# Designing a nanobody against a D-alanyl carrier protein

Our target was the D-alanyl carrier protein from Arachnia.

Target sequence: MKAKVSSLLVGVCGTEEILAEPDLDLFEAGLMDSMGFVELLYGLETELDVVISPTEVDRDDVSTLNKIVALVSERS

Starting nanobody, numbered sequentially along its chain: QLQLVESGGGLVQAGGSMRLSCAASRNIENDYVGWHRQAPGKQRELVAKINGDSTYYADSVKGRFTISRDNTKNTVYLQMNSLKVEDTAVYYCAALDYSGIQLYWGQGTQVTVSS

A model of the two together, with the target as the first chain:
């Protein structure tokens, strides 16, 4: 679970740096934007069968690797 | 509402080539579109995906498969070369609309690679 989510995020953000900084705000760092988040949603549903609605979470709920892993774990 | 229809599957000898098509009922230029496959008794796996000009390939198909798009026909293609028996599967296309809300799947097309 965490390994697969981390791999998806590395692809979205274009860097493995996020693995060493799991509490880095990905939006403020410029590593993920709205389009990158949609790419993440694609991967979560198609590879992990986890559906996260963008209308039911705010930006802060998904701003770091740790928060995304926690959210996916709650939904899986 | 988006409908996706896969076509182009069939029987092919190992080492051969085949092109799959995913025809969409509307323009999907801005959607995230991917090809996935499921072999009997196995989980569905990502094969390739395209968004804009960016592409991604699973390691098992890199160098052999090419994903491309013709926006004038609302169609995404998967060119499969150097086919192997382990490529045998039902191939599905999927698209996530640009808002990220709704994922759509096609019904699948069978690809069978004989030795």
């Amino acid at each position: 679970m965490k390994a697969k989510v981390s791999s998806l995020l590395v692809g979205v953000c274009g860097t493995e740096e996020i693995l060493a900084e799991p509490d880095l705000d990905l939006f403020e760092a410029g590593l993920m934007d709205s389009m990158g988040f949609v790419e993440l949603l694609y991967g979560l549903e198609t590879e992990l069968d986890v559906v996260i609605s963008p209308t039911e979470v705010d930006r802060d709920d998904v701003s770091t690797l740790n928060k995304i892993v926690a959210l996916v774990s709650e939904r899986s | 509402q988006l409908q996706l229809v896969e076509s182009g599957g069939g029987l092919v000898q190992a080492g051969g080539s085949m092109r799959l098509s995913c025809a969409a009922s509307r323009n999907i230029e801005n959607d995230y579109v991917g090809w996935h496959r499921q072999a009997p008794g196995k989980q569905r796996e990502l094969v390739a995906k395209i968004n804009g000009d960016s592409t991604y390939y699973a390691d098992s198909v890199k160098g052999r498969f090419t994903i491309s798009r013709d926006n004038t026909k609302n169609t995404v293609y998967l060119q499969m070369n150097s086919l192997k028996v382990e490529d045998t599967a039902v191939y599905y296309c999927a698209a996530l609309d640009y808002s990220g809300i709704q994922l759509y799947w096609g019904q699948g097309t069978q690809v069978t690679v004989s030795s």

Every structure and binding outcome here was predicted by computation, not measured.

## Trial 1: Lys49 to tyrosine

The prediction for tyrosine in place of the binder's Lys49: a large setback. This CDR2 lysine had formed a salt bridge with the target's Glu39 and rested against its Tyr42. With tyrosine, no reliable binding arrangement emerged. A neutral ring cannot pair charges with a carboxylate, which probably explained the loss.

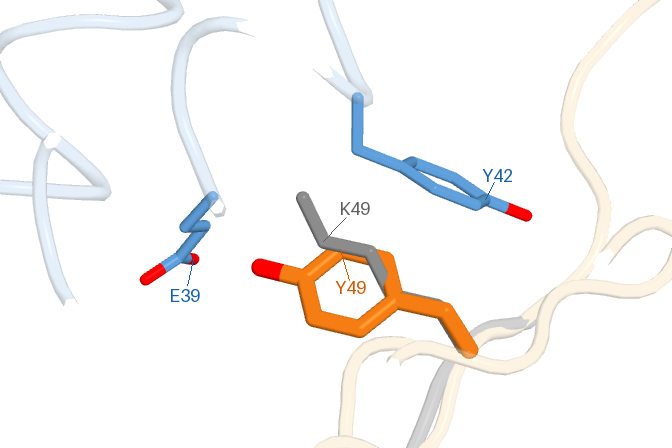
Tyrosine (orange) in place of Lys49 (gray), overlaid on the earlier pose, with target Glu39 and Tyr42 (blue). Each close-up shows one of several predicted models, with close polar atoms joined by dashes; the text counts only contacts that most of the models share.

## Trial 2: Ser99 to glutamate

Given glutamate in place of Ser99, the binder was predicted to bind better, and this became the running best. Either residue at this CDR3 position only grazed the target's Val38 and Pro54. Elsewhere, binder Tyr32 gained a hydrogen bond to target Glu39 and stopped packing against Val38, while binder Leu46 lost its packing against target Glu47. These mixed shifts did not clearly explain the gain.

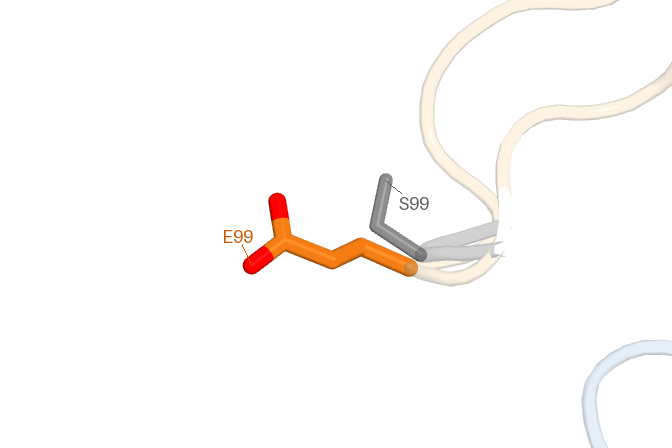
Glutamate in place of Ser99, with no target residue near enough to draw.

## Trial 3: Ile101 to proline

The binder bearing proline in place of Ile101 was predicted to stick far worse than the running best. The CDR3 isoleucine had only brushed the target's Pro54, yet the variant could not be placed with confidence. Proline restricts the backbone and lacks an amide hydrogen, so it may have distorted the loop.

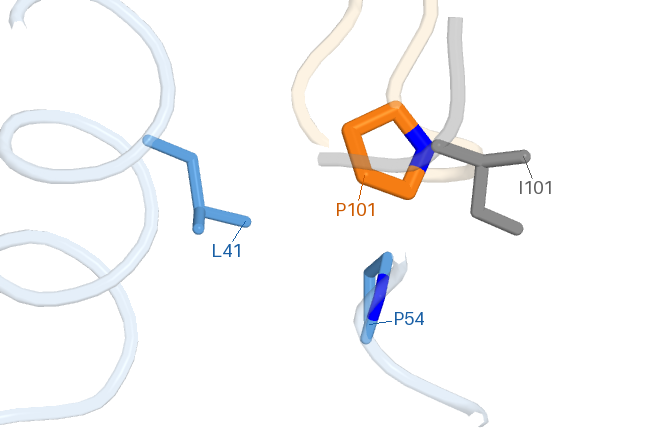
Proline in place of Ile101, with target Leu41 and Pro54.

## Trial 4: Tyr98 to lysine

Once lysine was introduced in place of the binder's Tyr98, modelled binding became neither noticeably tighter nor weaker. Both side chains just skimmed the target's Val38, suggesting that this CDR3 position contributed little. The running best kept its tyrosine.

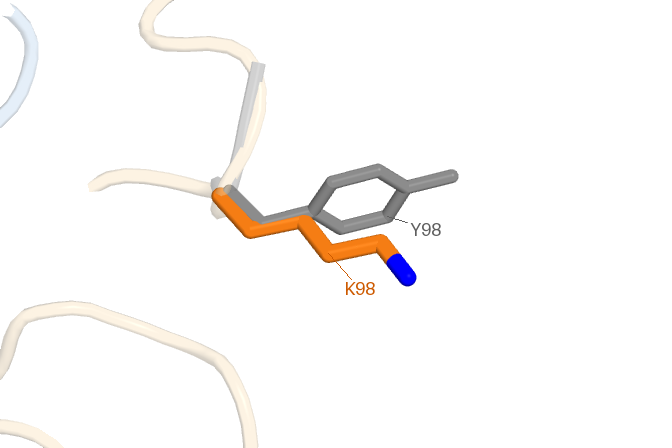
Lysine in place of Tyr98, with no target residue near enough to draw.

## Trial 5: Tyr32 to alanine

With alanine in place of the binder's Tyr32, what we saw was roughly steady predicted binding. This CDR1 tyrosine had hydrogen-bonded to the target's Glu39 and lain against both Glu39 and Tyr42. Alanine kept only the Tyr42 contact, but binder Lys49 now packed against target Glu39, and binder Asn51 against target Met35. Those gains may have offset the losses. The change was not kept.

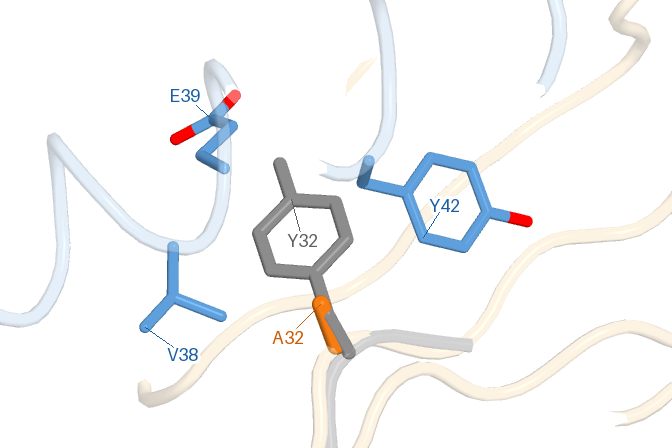
Alanine in place of Tyr32, with target Val38, Glu39 and Tyr42.

## Trial 6: Asn51 to glutamate

The computed verdict on glutamate in place of the binder's Asn51: a setback. The asparagine, in CDR2, had lightly touched the target's Met35, and the variant had no dependable pose. A negative charge was perhaps unwelcome beside a nonpolar methionine, on a target face that already carried Glu39.

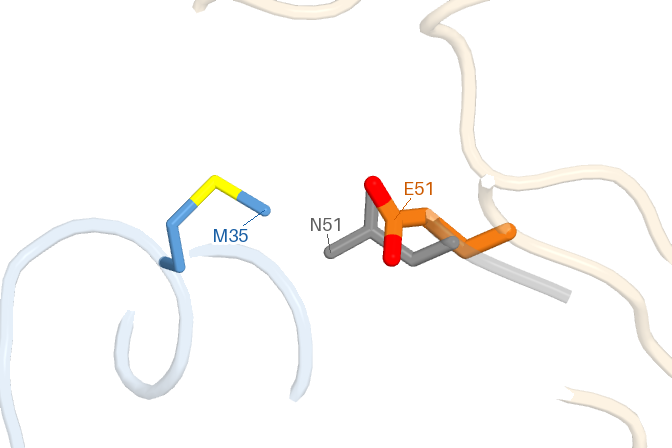
Glutamate in place of Asn51, with target Met35.

## Trial 7: Ala94 to leucine

Given leucine in place of Ala94, the binder was expected to bind far worse. At the base of CDR3, alanine's methyl group had sat against the target's Tyr42. Leucine yielded no convincing complex. It offered more hydrophobic surface, but there was probably no room for it.

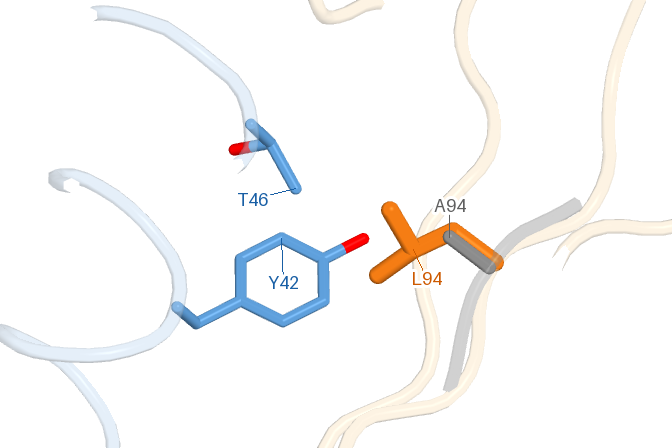
Leucine in place of Ala94, overlaid on the earlier pose, with target Tyr42 and Thr46.

## Trial 8: Lys49 to asparagine

The binder bearing asparagine in place of Lys49 held on far worse than the running best in the prediction. Lysine's salt bridge to the target's Glu39 was no longer possible, and no trustworthy pose was found. A large neutral residue and a small one had now both failed here, pointing to a need for lysine's charge and reach.

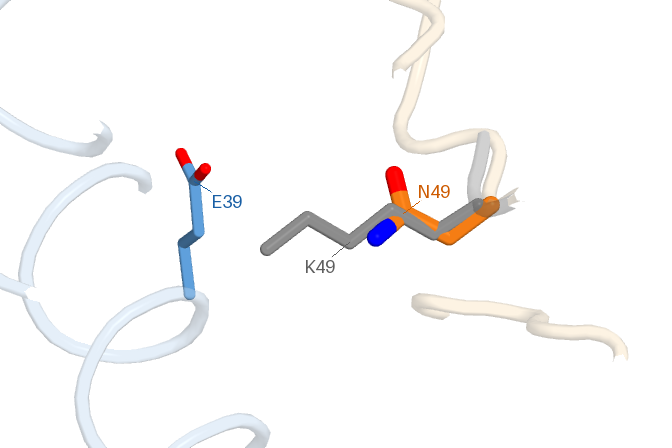
Asparagine in place of Lys49, overlaid on the earlier pose, with target Glu39.

## Trial 9: Leu96 to tyrosine

Once tyrosine stood in place of Leu96, the nanobody became a far weaker predicted binder. This CDR3 leucine had nestled against the target's Val38, Leu41 and Tyr42, a hydrophobic patch on a helix. The variant's placement was uncertain, plausibly because a long ring with a polar tip did not fit that patch.

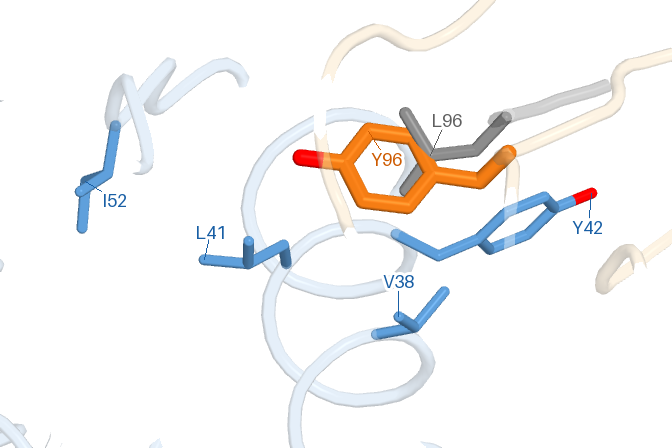
Tyrosine in place of Leu96, with target Val38, Leu41, Tyr42 and Ile52.

## Trial 10: Leu96 to valine

With valine in place of the binder's Leu96, what we saw was far looser modelled binding. Leucine's packing against target Val38, Leu41 and Tyr42 again gave way to an unreliable pose. Valine is also hydrophobic, but it is shorter and branches nearer the backbone. Together with the tyrosine result, this suggested that the patch demanded a particular shape.

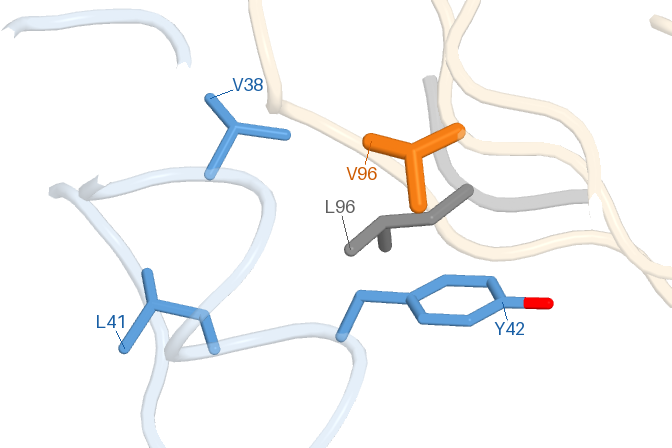
Valine in place of Leu96, with target Val38, Leu41 and Tyr42.

## Trial 11: Gly34 to aspartate

The prediction for aspartate in place of the binder's Gly34: a major setback. This CDR1 glycine had hydrogen-bonded through its backbone to the target's Tyr42, whereas the variant found no well-defined position. Having no side chain probably let glycine approach the ring closely, and aspartate would have crowded that space.

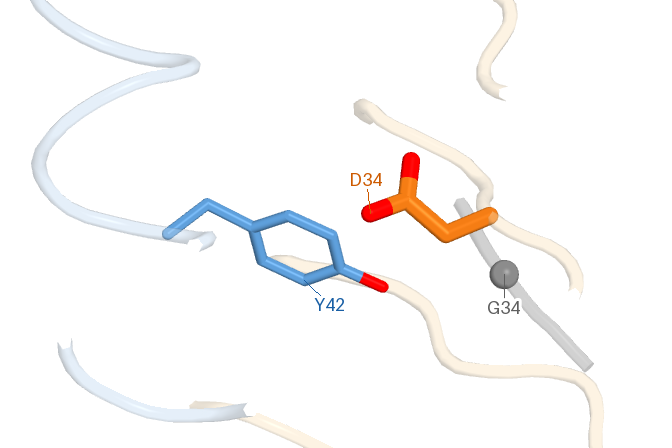
Aspartate in place of Gly34, with target Tyr42.

## Trial 12: Asn51 to glutamine

Given glutamine in place of Asn51, the binder was predicted to bind better, and the change joined Glu99 in the running best. A glancing touch on the target's Met35 became real packing, presumably thanks to one extra methylene group. Recall that glutamate, with similar reach, had fared worse. Length apparently helped when the tip was a neutral amide.

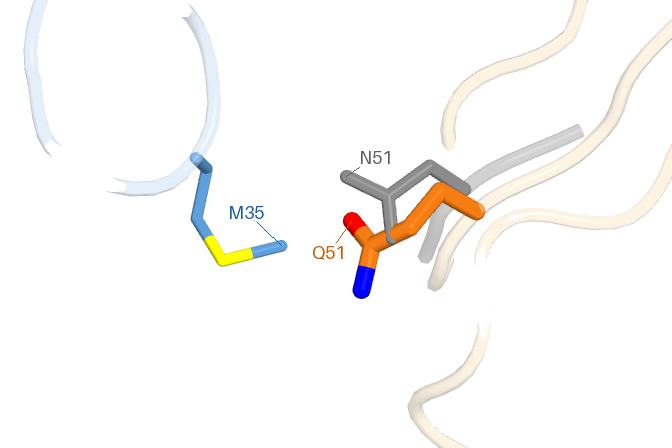
Glutamine in place of Asn51, with target Met35.

## Trial 13: Ile101 to proline

The binder bearing proline in place of Ile101, now alongside Gln51, was computed to stick far worse than the running best. By this stage the isoleucine packed against the target's Pro54, and proline once more left no credible pose. The repeat supported the idea that proline disturbed the shape of CDR3.

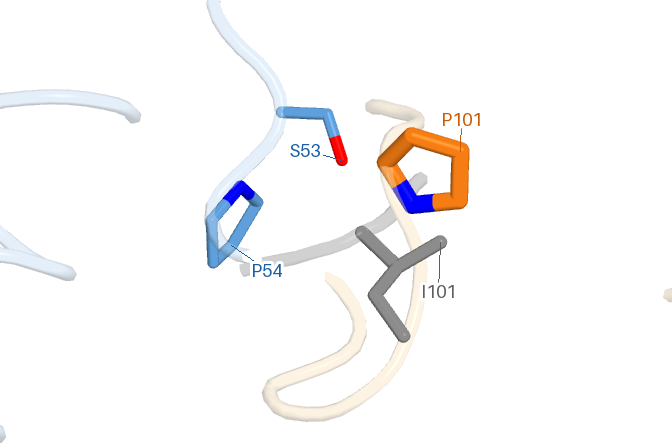
Proline in place of Ile101, with target Ser53 and Pro54.

## Trial 14: Tyr98 to lysine

Once lysine was put in place of Tyr98 in the updated binder, predicted affinity stayed about the same. As before, each residue made only faint contact with the target's Val38, consistent with a tolerant spot at the edge of the interface. Tyrosine stayed.

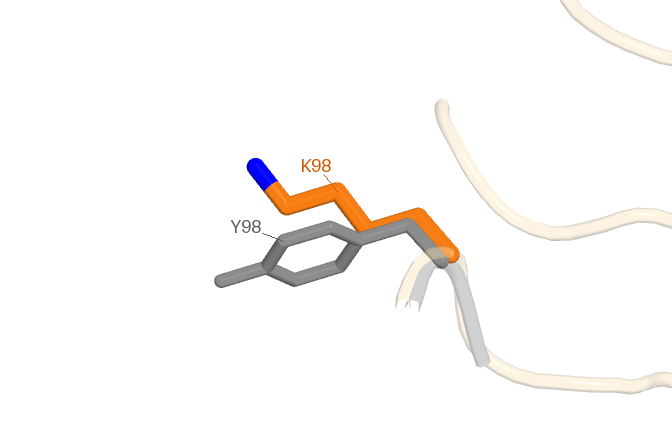
Lysine in place of Tyr98, with no target residue close enough to show.

## Trial 15: Gly34 to tyrosine

With tyrosine in place of the binder's Gly34, what we saw was much looser predicted binding. Glycine's backbone hydrogen bond to target Tyr42 was lost, and the binder adopted a different pose. There the new tyrosine lay against the target's Ala20 and Glu21 and hydrogen-bonded to Glu21. These fresh contacts most likely reflected a binder pushed off its site by the added bulk.

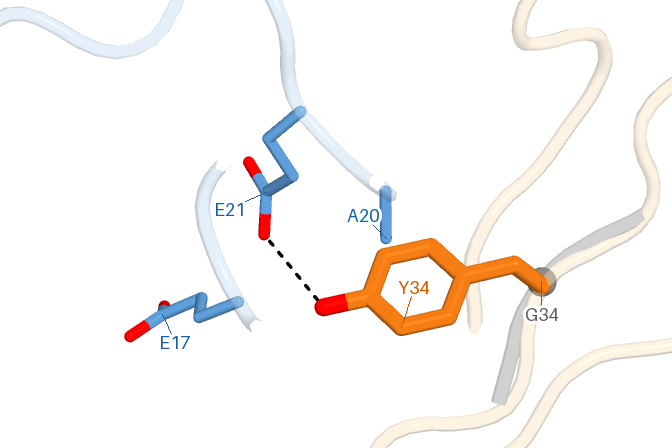
Tyrosine in place of Gly34, with the old binder overlaid on the new pose, beside target Glu17, Ala20 and Glu21.

## Trial 16: Tyr32 to leucine

The computed verdict on leucine in place of the binder's Tyr32: a large improvement, and a new running best. Leucine gave up the hydrogen bond to target Glu39 but, unlike alanine, preserved the packing against both Glu39 and Tyr42. Meanwhile, binder Gln51 gained a hydrogen bond to the backbone of target Met35. A more compact side chain may have let CDR2 settle closer. Alanine had been tested before Gln51 arrived, though, so the two replacements were not strictly comparable.

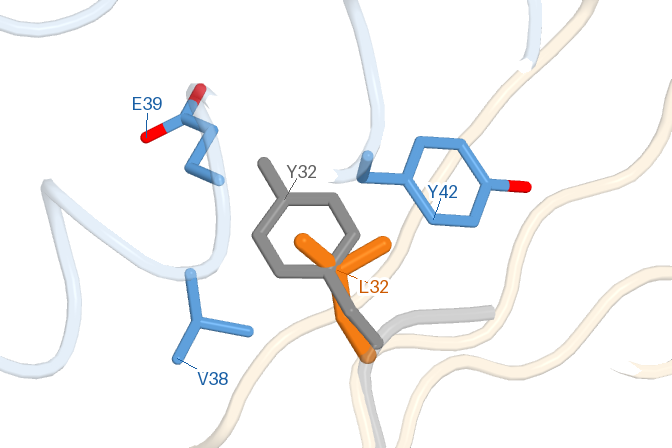
Leucine in place of Tyr32, with target Val38, Glu39 and Tyr42.

## What this target wanted from a binder

The best design overall: QLQLVESGGGLVQAGGSMRLSCAASRNIENDLVGWHRQAPGKQRELVAKIQGDSTYYADSVKGRFTISRDNTKNTVYLQMNSLKVEDTAVYYCAALDYEGIQLYWGQGTQVTVSS

It carried glutamate in place of Ser99, glutamine in place of Asn51 and leucine in place of Tyr32. It was predicted to bind far better than the starting nanobody, with a confidently modelled interface.

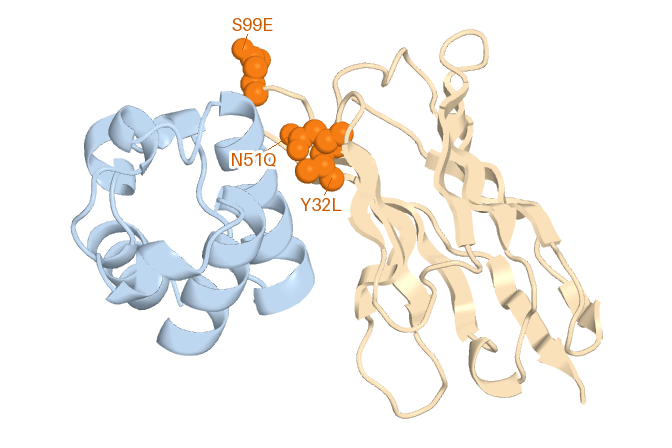
The whole final complex, with the target pale blue, the binder pale orange and the changed side chains as orange spheres.

So what did the predictions favor? Above all, they favored a close fit around the target's Tyr42. On the binder, that meant glycine at 34, a small alanine at 94, and leucines at 32 and 96, the latter also covering target Val38 and Leu41. Binder His36 hydrogen-bonded to that same tyrosine and joined Leu103 and Trp105 against target Thr46, although these binder positions were never varied.

In CDR2, the predictions favored a long, positive lysine at 49 opposite target Glu39, and a neutral glutamine at 51 reaching target Met35. In CDR3, glutamate at 99 helped for unclear reasons, while position 98 accepted tyrosine or lysine.

They argued against removing the charge at 49, putting an acid at 51, adding bulk at 34 or 94, resizing the leucine at 96, and placing proline at 101.